# Fitting a nanobody to a bacteriocin immunity protein

The starting design is a nanobody that rests its three CDR loops and part of its framework against the helices of its target, a bacteriocin immunity protein from Companilactobacillus. Every structure and outcome here is a computed prediction, with no laboratory measurement behind it.

Target sequence: MKYNQQQKMLKLLIEFQQNLLLNSNNETNQQIVELLNNGILKLSKEKCQGLAFDNLVHDLVQQISLKIANGNVSFNTETRKAWSTIVNMKKGPSDNSLAYTLLNLFHR

Starting nanobody: EVQLLESGGGEVQPGGSLRLSCAASGFTFSDYWMSWYRQAPGKQREWVSTITTDGLTVYAESVKGRFTISRDNAKNTLYLQMSSLRAEDTAVYYCAKRVVYRRGGRTGVPLYWGQGTLVTVKP

Predicted structure:
């Protein structure tokens, strides 16, 4: 992922987290906020570029997708849009990852 | 004690501009991410913008290109420059301190809010 796309991804992850913070009553949302907090700190404080950045994003997206699959989320419209954009940006035009495809079924 | 005081709201015509300010005290302002949220009458509060300690700015899609968040750490003040205002921007705007607690891997630290400042964009 090029630097400009890495900054766009980081901004999307922050947007997703900030919208999730508004729903304090949902336990699964709070677990996702915690994953985002830890992931965003690593992505923003380290000199992560190229593959290292991509691997951290991949791991973060996979962990969040499992929380969504295994729990009850409460996403408002802005939260759903941000998550869909994050997942689609990570997949790319020719993404063949079965894990992402299966996890995306819960987003519709 | 953490205190956040928003100001700069008022009435404006569509296409107009306003600058909101948030005076912060009771914490080391430069160490924290700061955010703006808003709540329109009868609606749930929504996220508007965030500025990190490193100066990265992030915006909700509905305000991108029209709003600019900034901070002055020497004055302990957060700003929101709003332009090209629309009727749907009418809301009470809240300054928020984002507090993230990492101990034990848990996120439960509350956001701290100001009292808000009303922005009214006339129809």

Residues are numbered sequentially along each chain, not by an antibody scheme. The binder's S35, Y37 and T50 hydrogen-bond to target Q18, while its Y37, R45 and W113 gather around target L22. CDR2 covers target L10, K11 and I14, and CDR3 stretches from target Q17 and L21 to E34, N37 and L41. Each trial mutates the parent sequence, meaning the best design so far.

## Trial 1

Q: What do T52->I, L56->I, T57->P and R106->S do together? Binder L56 rests on target L10 and K11, while T52, T57 and R106 graze target I14, K11 and E34, respectively.

A: The variant scores far below the parent sequence and is dropped. It has no reliable pose, so contacts cannot explain why. Proline may distort the CDR2 backbone, but its effect is not isolated.

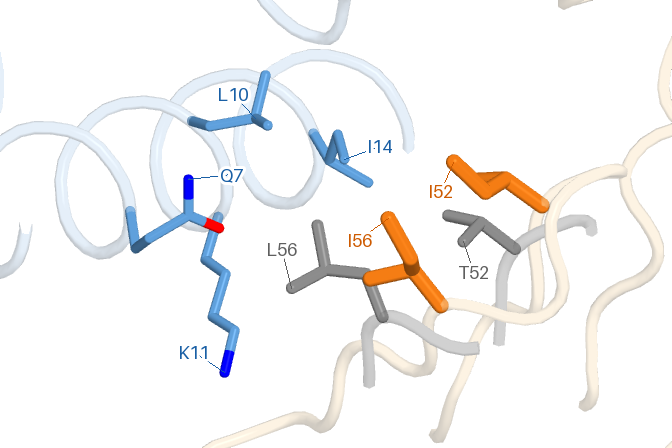
L56->I and T52->I near target Q7, L10, K11 and I14, with old side chains gray, new ones orange and target residues blue. Only one of the repeated predictions is pictured each time, with dashes for its possible hydrogen bonds; the text counts only contacts that most of the models share.

## Trial 2

Q: Binder V58 sits against target K11 and I14. What happens with V58->H?

A: Computed binding drops steeply, and valine stays. The model cannot place this variant with confidence. A bigger, more polar ring probably fits poorly so close to the helix.

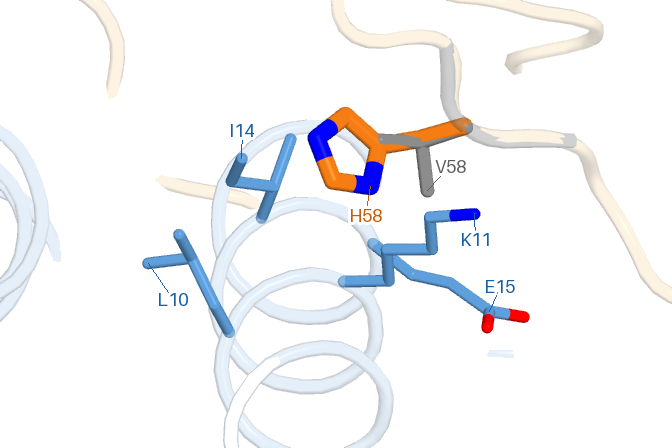
V58->H, overlaid on the earlier pose, with target L10, K11, I14 and E15.

## Trial 3

Q: How do T50->H and R98->G fare? Binder T50 hydrogen-bonds to target Q18, and R98 bonds to target Q17 and N37 while leaning on L21.

A: By the model, this variant is far less likely to bind, and it is discarded. No dependable pose emerges. Histidine may crowd target Q18, glycine may leave target L21 uncovered, or both.

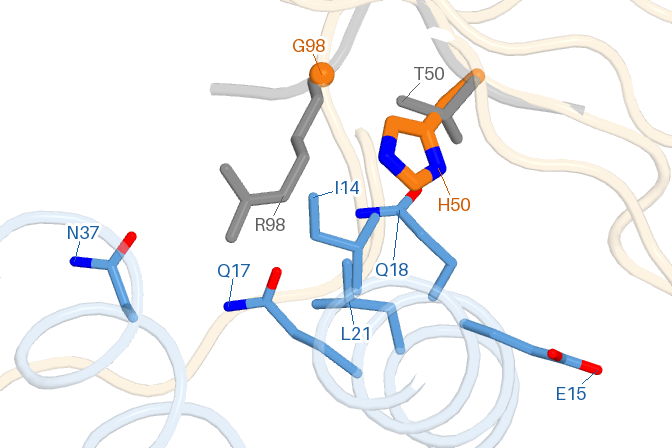
R98->G and T50->H, overlaid on the earlier pose, with target I14, E15, Q17, Q18, L21 and N37.

## Trial 4

Q: In CDR3, R106 just brushes target E34. What does R106->N do?

A: It scores about level with the parent sequence, which is retained. Asparagine settles against target E34 and binder T50 against target Q18, but binder T107 loses its E34 contact. These shifts may cancel out.

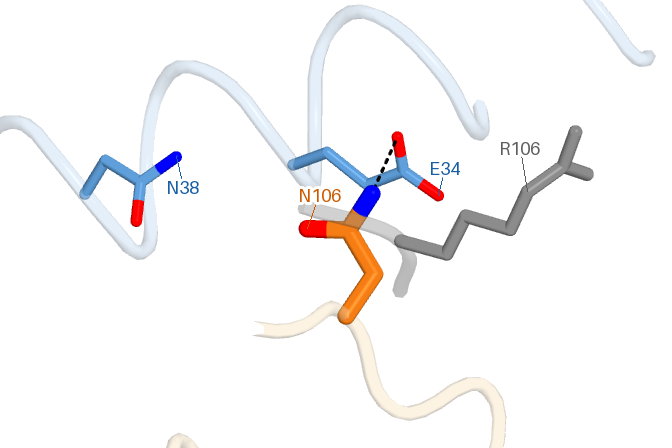
R106->N beside target E34 and N38.

## Trial 5

Q: What about V58->A with R102->Q? The valine touches target K11 and I14, and the arginine lies against target L41.

A: Computed binding hardly moves, and neither mutation is kept. Alanine still reaches K11 and I14, suggesting that a methyl group suffices there. Glutamine finds no lasting contact, and binder T107 again leaves target E34.

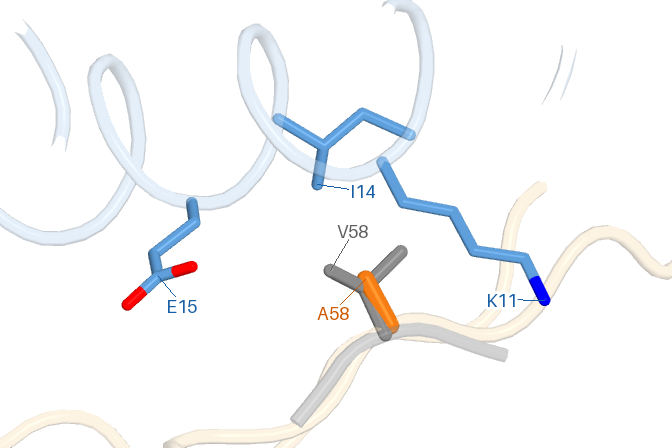
V58->A beside target K11, I14 and E15.

## Trial 6

Q: What follows from D54->G, L56->I, R98->F and T107->S? Binder D54 has no stable contact, L56 touches target L10 and K11, and T107 touches target E34. Binder R98 hydrogen-bonds to target Q17 and N37 and covers L21.

A: The variant scores far above the parent sequence and replaces it. F98 gives up the hydrogen bonds and lies against target Q17 and L21, while S107 gains a hydrogen bond to target E34. I56 touches target K11, G54 stays free, and binder T50 presses on target Q18.

An aromatic ring may suit the greasy L21 surface better than arginine, whose charge is costly to bury. Still, no single mutation can be credited.

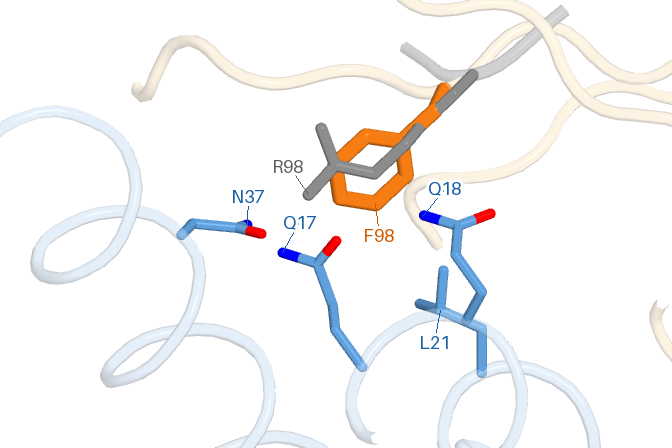
R98->F among target Q17, Q18, L21 and N37.

## Trial 7

Q: In CDR2, T52 skims target I14, and V58 contacts target K11 and I14. What do T52->L and V58->A bring?

A: Computed binding goes up, making this the parent sequence. L52 now rests on target I14, and A58 keeps valine's partners. Binder W33 shifts from target I14 toward N37 and L41, and binder I56 from target K11 to S44. Enlarging one side chain while trimming another plausibly seats CDR2 better around I14.

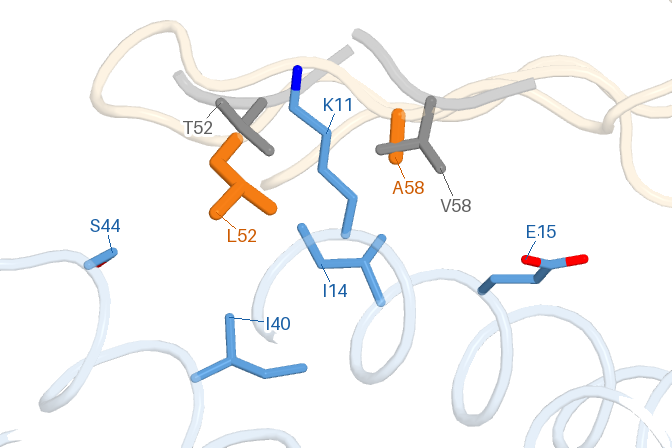
V58->A and T52->L with target K11, I14, E15, I40 and S44.

## Trial 8

Q: Binder R102 now forms a salt bridge with target E34. What is the effect of R102->Y?

A: The model rates it less likely to bind, so arginine remains. Tyrosine holds no persistent contact, although binder W47 and F98 pick up target N19 and V33, respectively. The lost charge pair is the likely cost. When trial 5 replaced this arginine, it was lying against L41 instead.

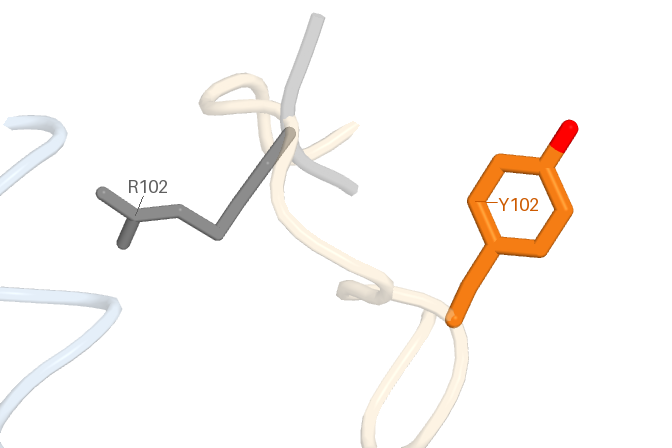
R102->Y, with the old binder overlaid on the new pose and no target residue near enough to draw.

## Trial 9

Q: How does the design respond to S35->I and S107->A? These serines hydrogen-bond to target Q18 and E34, respectively.

A: Computed binding falls sharply, and both serines stay. A107 still touches target E34, without the bond. I35 scarcely meets target Q18, binder T50 loses its bond to Q18, and binder Y37 loses its bond to that residue's backbone. Binder R45 also leaves target L22. A bulky nonpolar group probably disrupts the Q18 network, though both mutations could contribute.

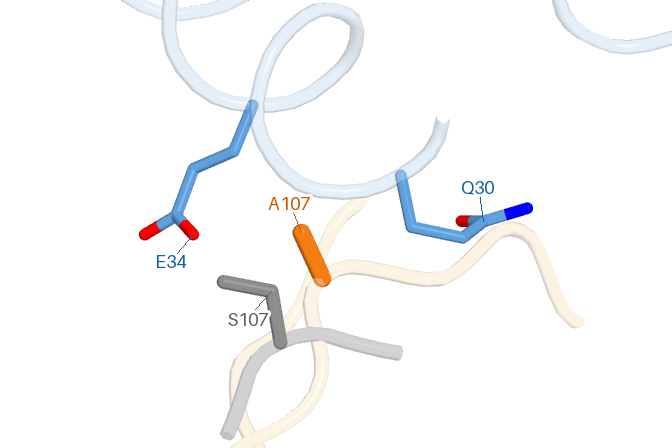
S107->A beside target Q30 and E34.

## Trial 10

Q: In CDR1, W33 lies across target N37, I40 and L41. What comes of W33->F?

A: The two designs score about the same, and tryptophan is retained. Phenylalanine keeps target I40 and L41, while binder L52 reaches I40 and binder F98 takes up N37. Neighbors appear to compensate for the smaller ring.

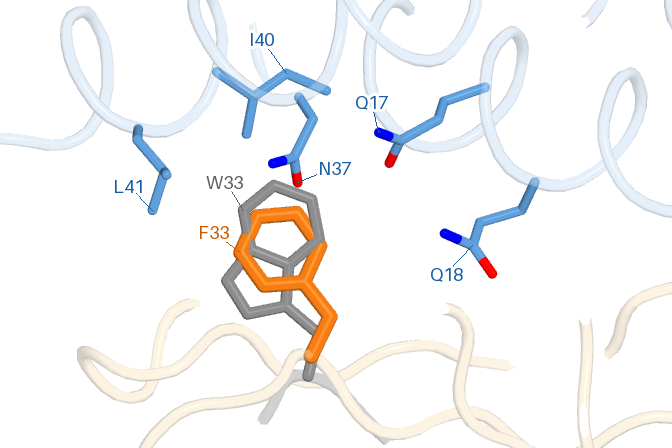
W33->F with target Q17, Q18, N37, I40 and L41.

## Trial 11

Q: What do A58->G and S107->G change? The alanine meets target K11 and I14, and the serine touches and hydrogen-bonds to target E34.

A: This pair scores far below the parent sequence and is set aside. G58 loses steady contact, and G107 only grazes target Q30. Binder V100, V109 and W113 also let go of target E34, Q30 and L22, respectively. Glycine may both remove useful packing and loosen the backbone.

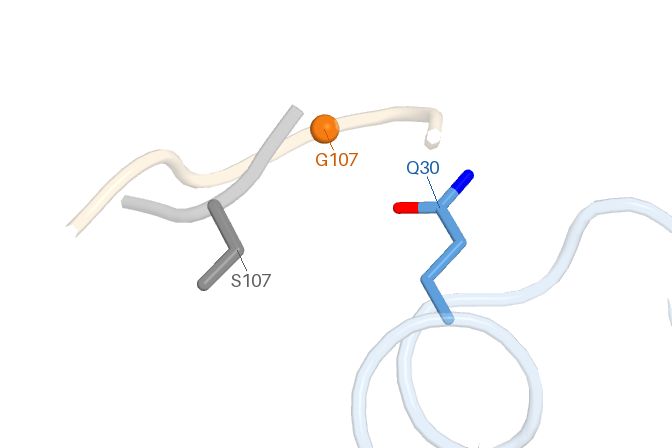
S107->G near target Q30, with the old binder overlaid on the new pose.

## Trial 12

Q: Binder I56 touches target L10 and S44. How does I56->W compare?

A: Computed binding goes down, so isoleucine stays. Tryptophan reaches target Q7, L10, K11 and S44 and hydrogen-bonds to the S44 backbone. The contacts do not explain the decline, a reminder that a wider footprint need not score higher.

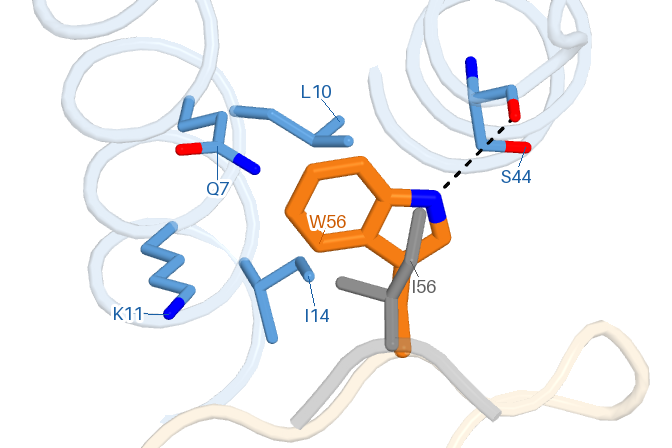
I56->W with target Q7, L10, K11, I14 and S44.

## Trial 13

Q: What results from I56->H, F98->L, V100->K and G108->A? Binder I56 contacts target L10 and S44, F98 covers target L21, V100 meets target E34 and N37, and G108 brushes target Q30.

A: Binding becomes much less likely by the model, and the parent sequence stands. The pose shifts. H56 keeps isoleucine's partners and bonds to target Q7 and the S44 backbone, and A108 rests on target Q30. However, L98 merely skims target Q18, K100 has no stable partner, and binder Y37, R45 and V109 each lose an interaction. Lost CDR3 packing may outweigh the new bonds.

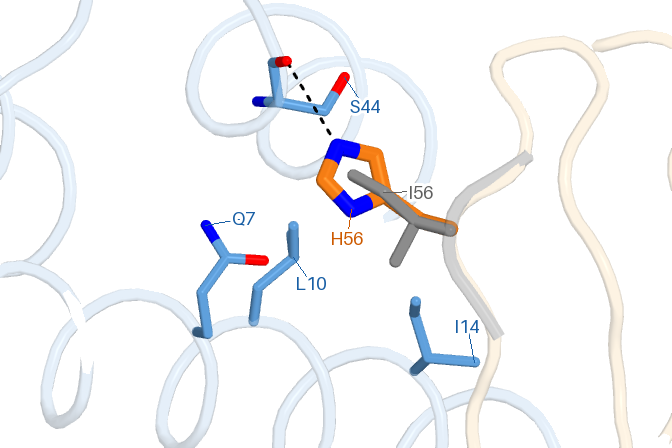
I56->H with target Q7, L10, I14 and S44.

## Trial 14

Q: Binder L52 rests on target I14, and S107 hydrogen-bonds to target E34. Where do L52->I and S107->P lead?

A: Computed binding is essentially unchanged, and neither is adopted. I52 keeps target I14, and P107 lies against target Q31 and E34. The serine's bond seems replaceable, which points toward S35->I as the larger problem in trial 9.

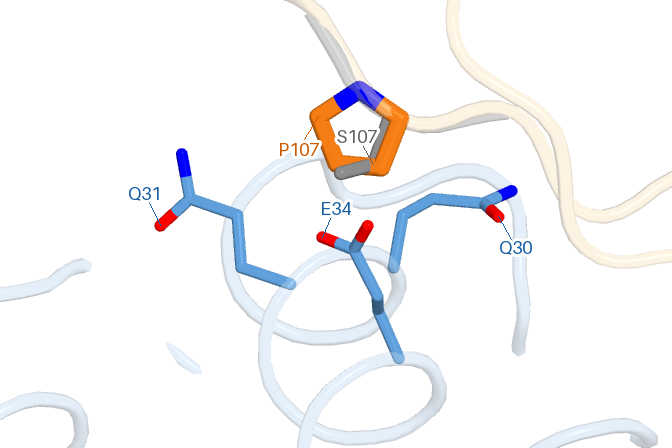
S107->P beside target Q30, Q31 and E34.

## Trial 15

Q: What happens with A58->I, where alanine faces target K11 and I14?

A: It scores far below the parent sequence, which keeps its alanine. Isoleucine touches the same residues, but binder W33 loses target N37 and binder I56 loses target L10. The extra bulk probably props the nanobody away from the helix, consistent with histidine's result in trial 2.

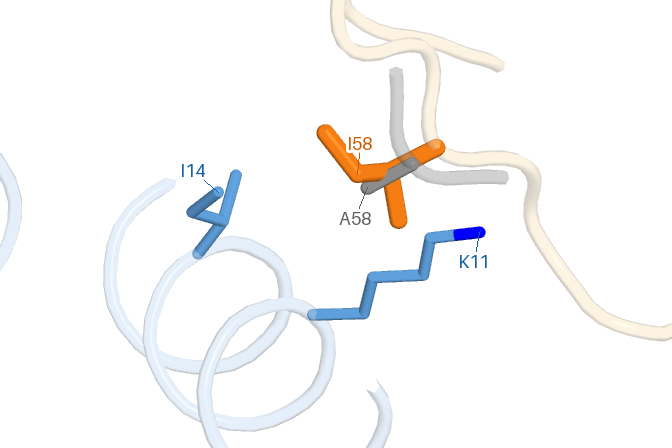
A58->I against target K11 and I14.

## Trial 16

Q: What if G54->D, I56->L, A58->V and F98->R restore the starting residues? G54 has no stable partner, I56 touches target L10 and S44, A58 meets target K11 and I14, and F98 covers target L21.

A: Computed binding goes down a long way, and the reversions are dropped. D54 grazes target S44, L56 holds only target L10, and V58 and R98 keep their predecessors' partners. Binder W33, T50 and V100 lose target N37, I14 and E34, respectively. Bulk at 58 and charge at 98 are plausible causes, but neither is isolated.

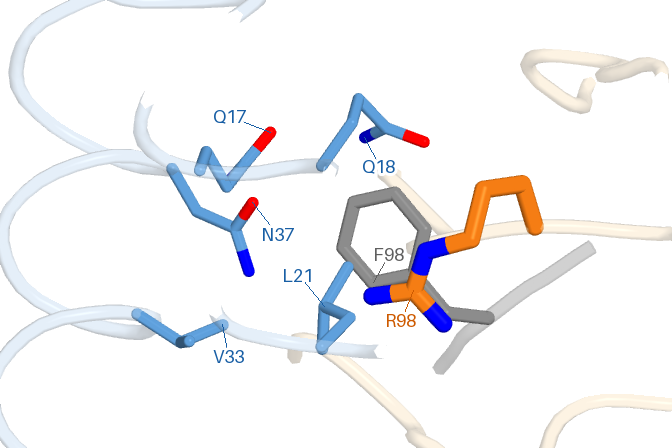
F98->R among target Q17, Q18, L21, V33 and N37.

## Trial 17

Q: In CDR3, P110 makes no sustained contact with the target. What does P110->K do?

A: The model finds this variant more likely to bind, and the mutation is kept. Lysine makes no sustained contact either, but neighboring V109 now touches target S24 and hydrogen-bonds through its own backbone to target Q30. The benefit looks indirect: removing proline's constraint may let the loop settle closer.

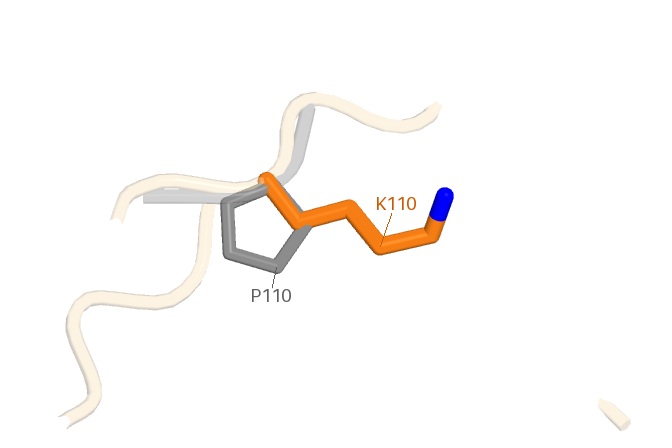
P110->K, with no target residue close enough to show.

## The resulting design

The best design comes from trial 17 and scores far above the start, with a confidently predicted interface. It carries T52->L, D54->G, L56->I, V58->A, R98->F, T107->S and P110->K.

Final nanobody: EVQLLESGGGEVQPGGSLRLSCAASGFTFSDYWMSWYRQAPGKQREWVSTILTGGITAYAESVKGRFTISRDNAKNTLYLQMSSLRAEDTAVYYCAKFVVYRRGGRSGVKLYWGQGTLVTVKP

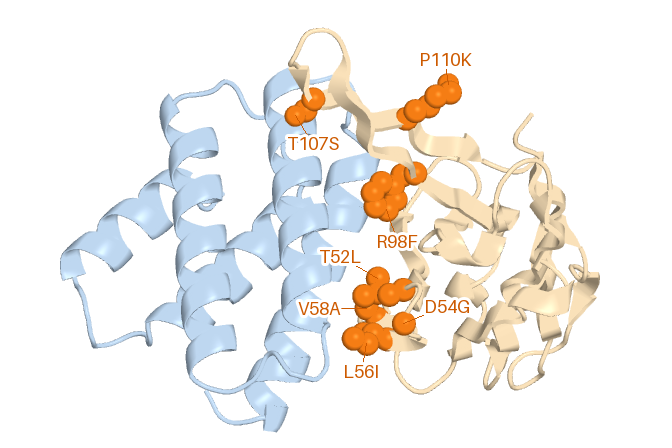
The final complex, with the target pale blue, the binder pale orange and side chains that differ from the start as orange spheres.

## What this target wants

The predictions favor a polar center ringed by nonpolar packing. Binder S35, Y37 and T50 offer hydroxyl groups to target Q18, and framework Y37, R45 and W113 enclose target L22. Around them, the top designs have phenylalanine at 98 over target L21, leucine or isoleucine at 52 against target I14, and an aromatic ring at 33 on target I40 and L41. Alanine suits 58, and isoleucine scores above tryptophan at 56.

Along CDR3, the predictions favor V100, R102 and a compact residue at 107 around target E34, with lysine rather than proline at 110. The final model also pairs binder R106 with target E27.

They disfavor bulk at 58 and trading the R102 salt bridge for tyrosine. Less certainly, since these mutations came in groups, they also argue against crowding target Q18 from binder positions 35 or 50, shrinking 98, or stripping 58 and 107 down to glycine.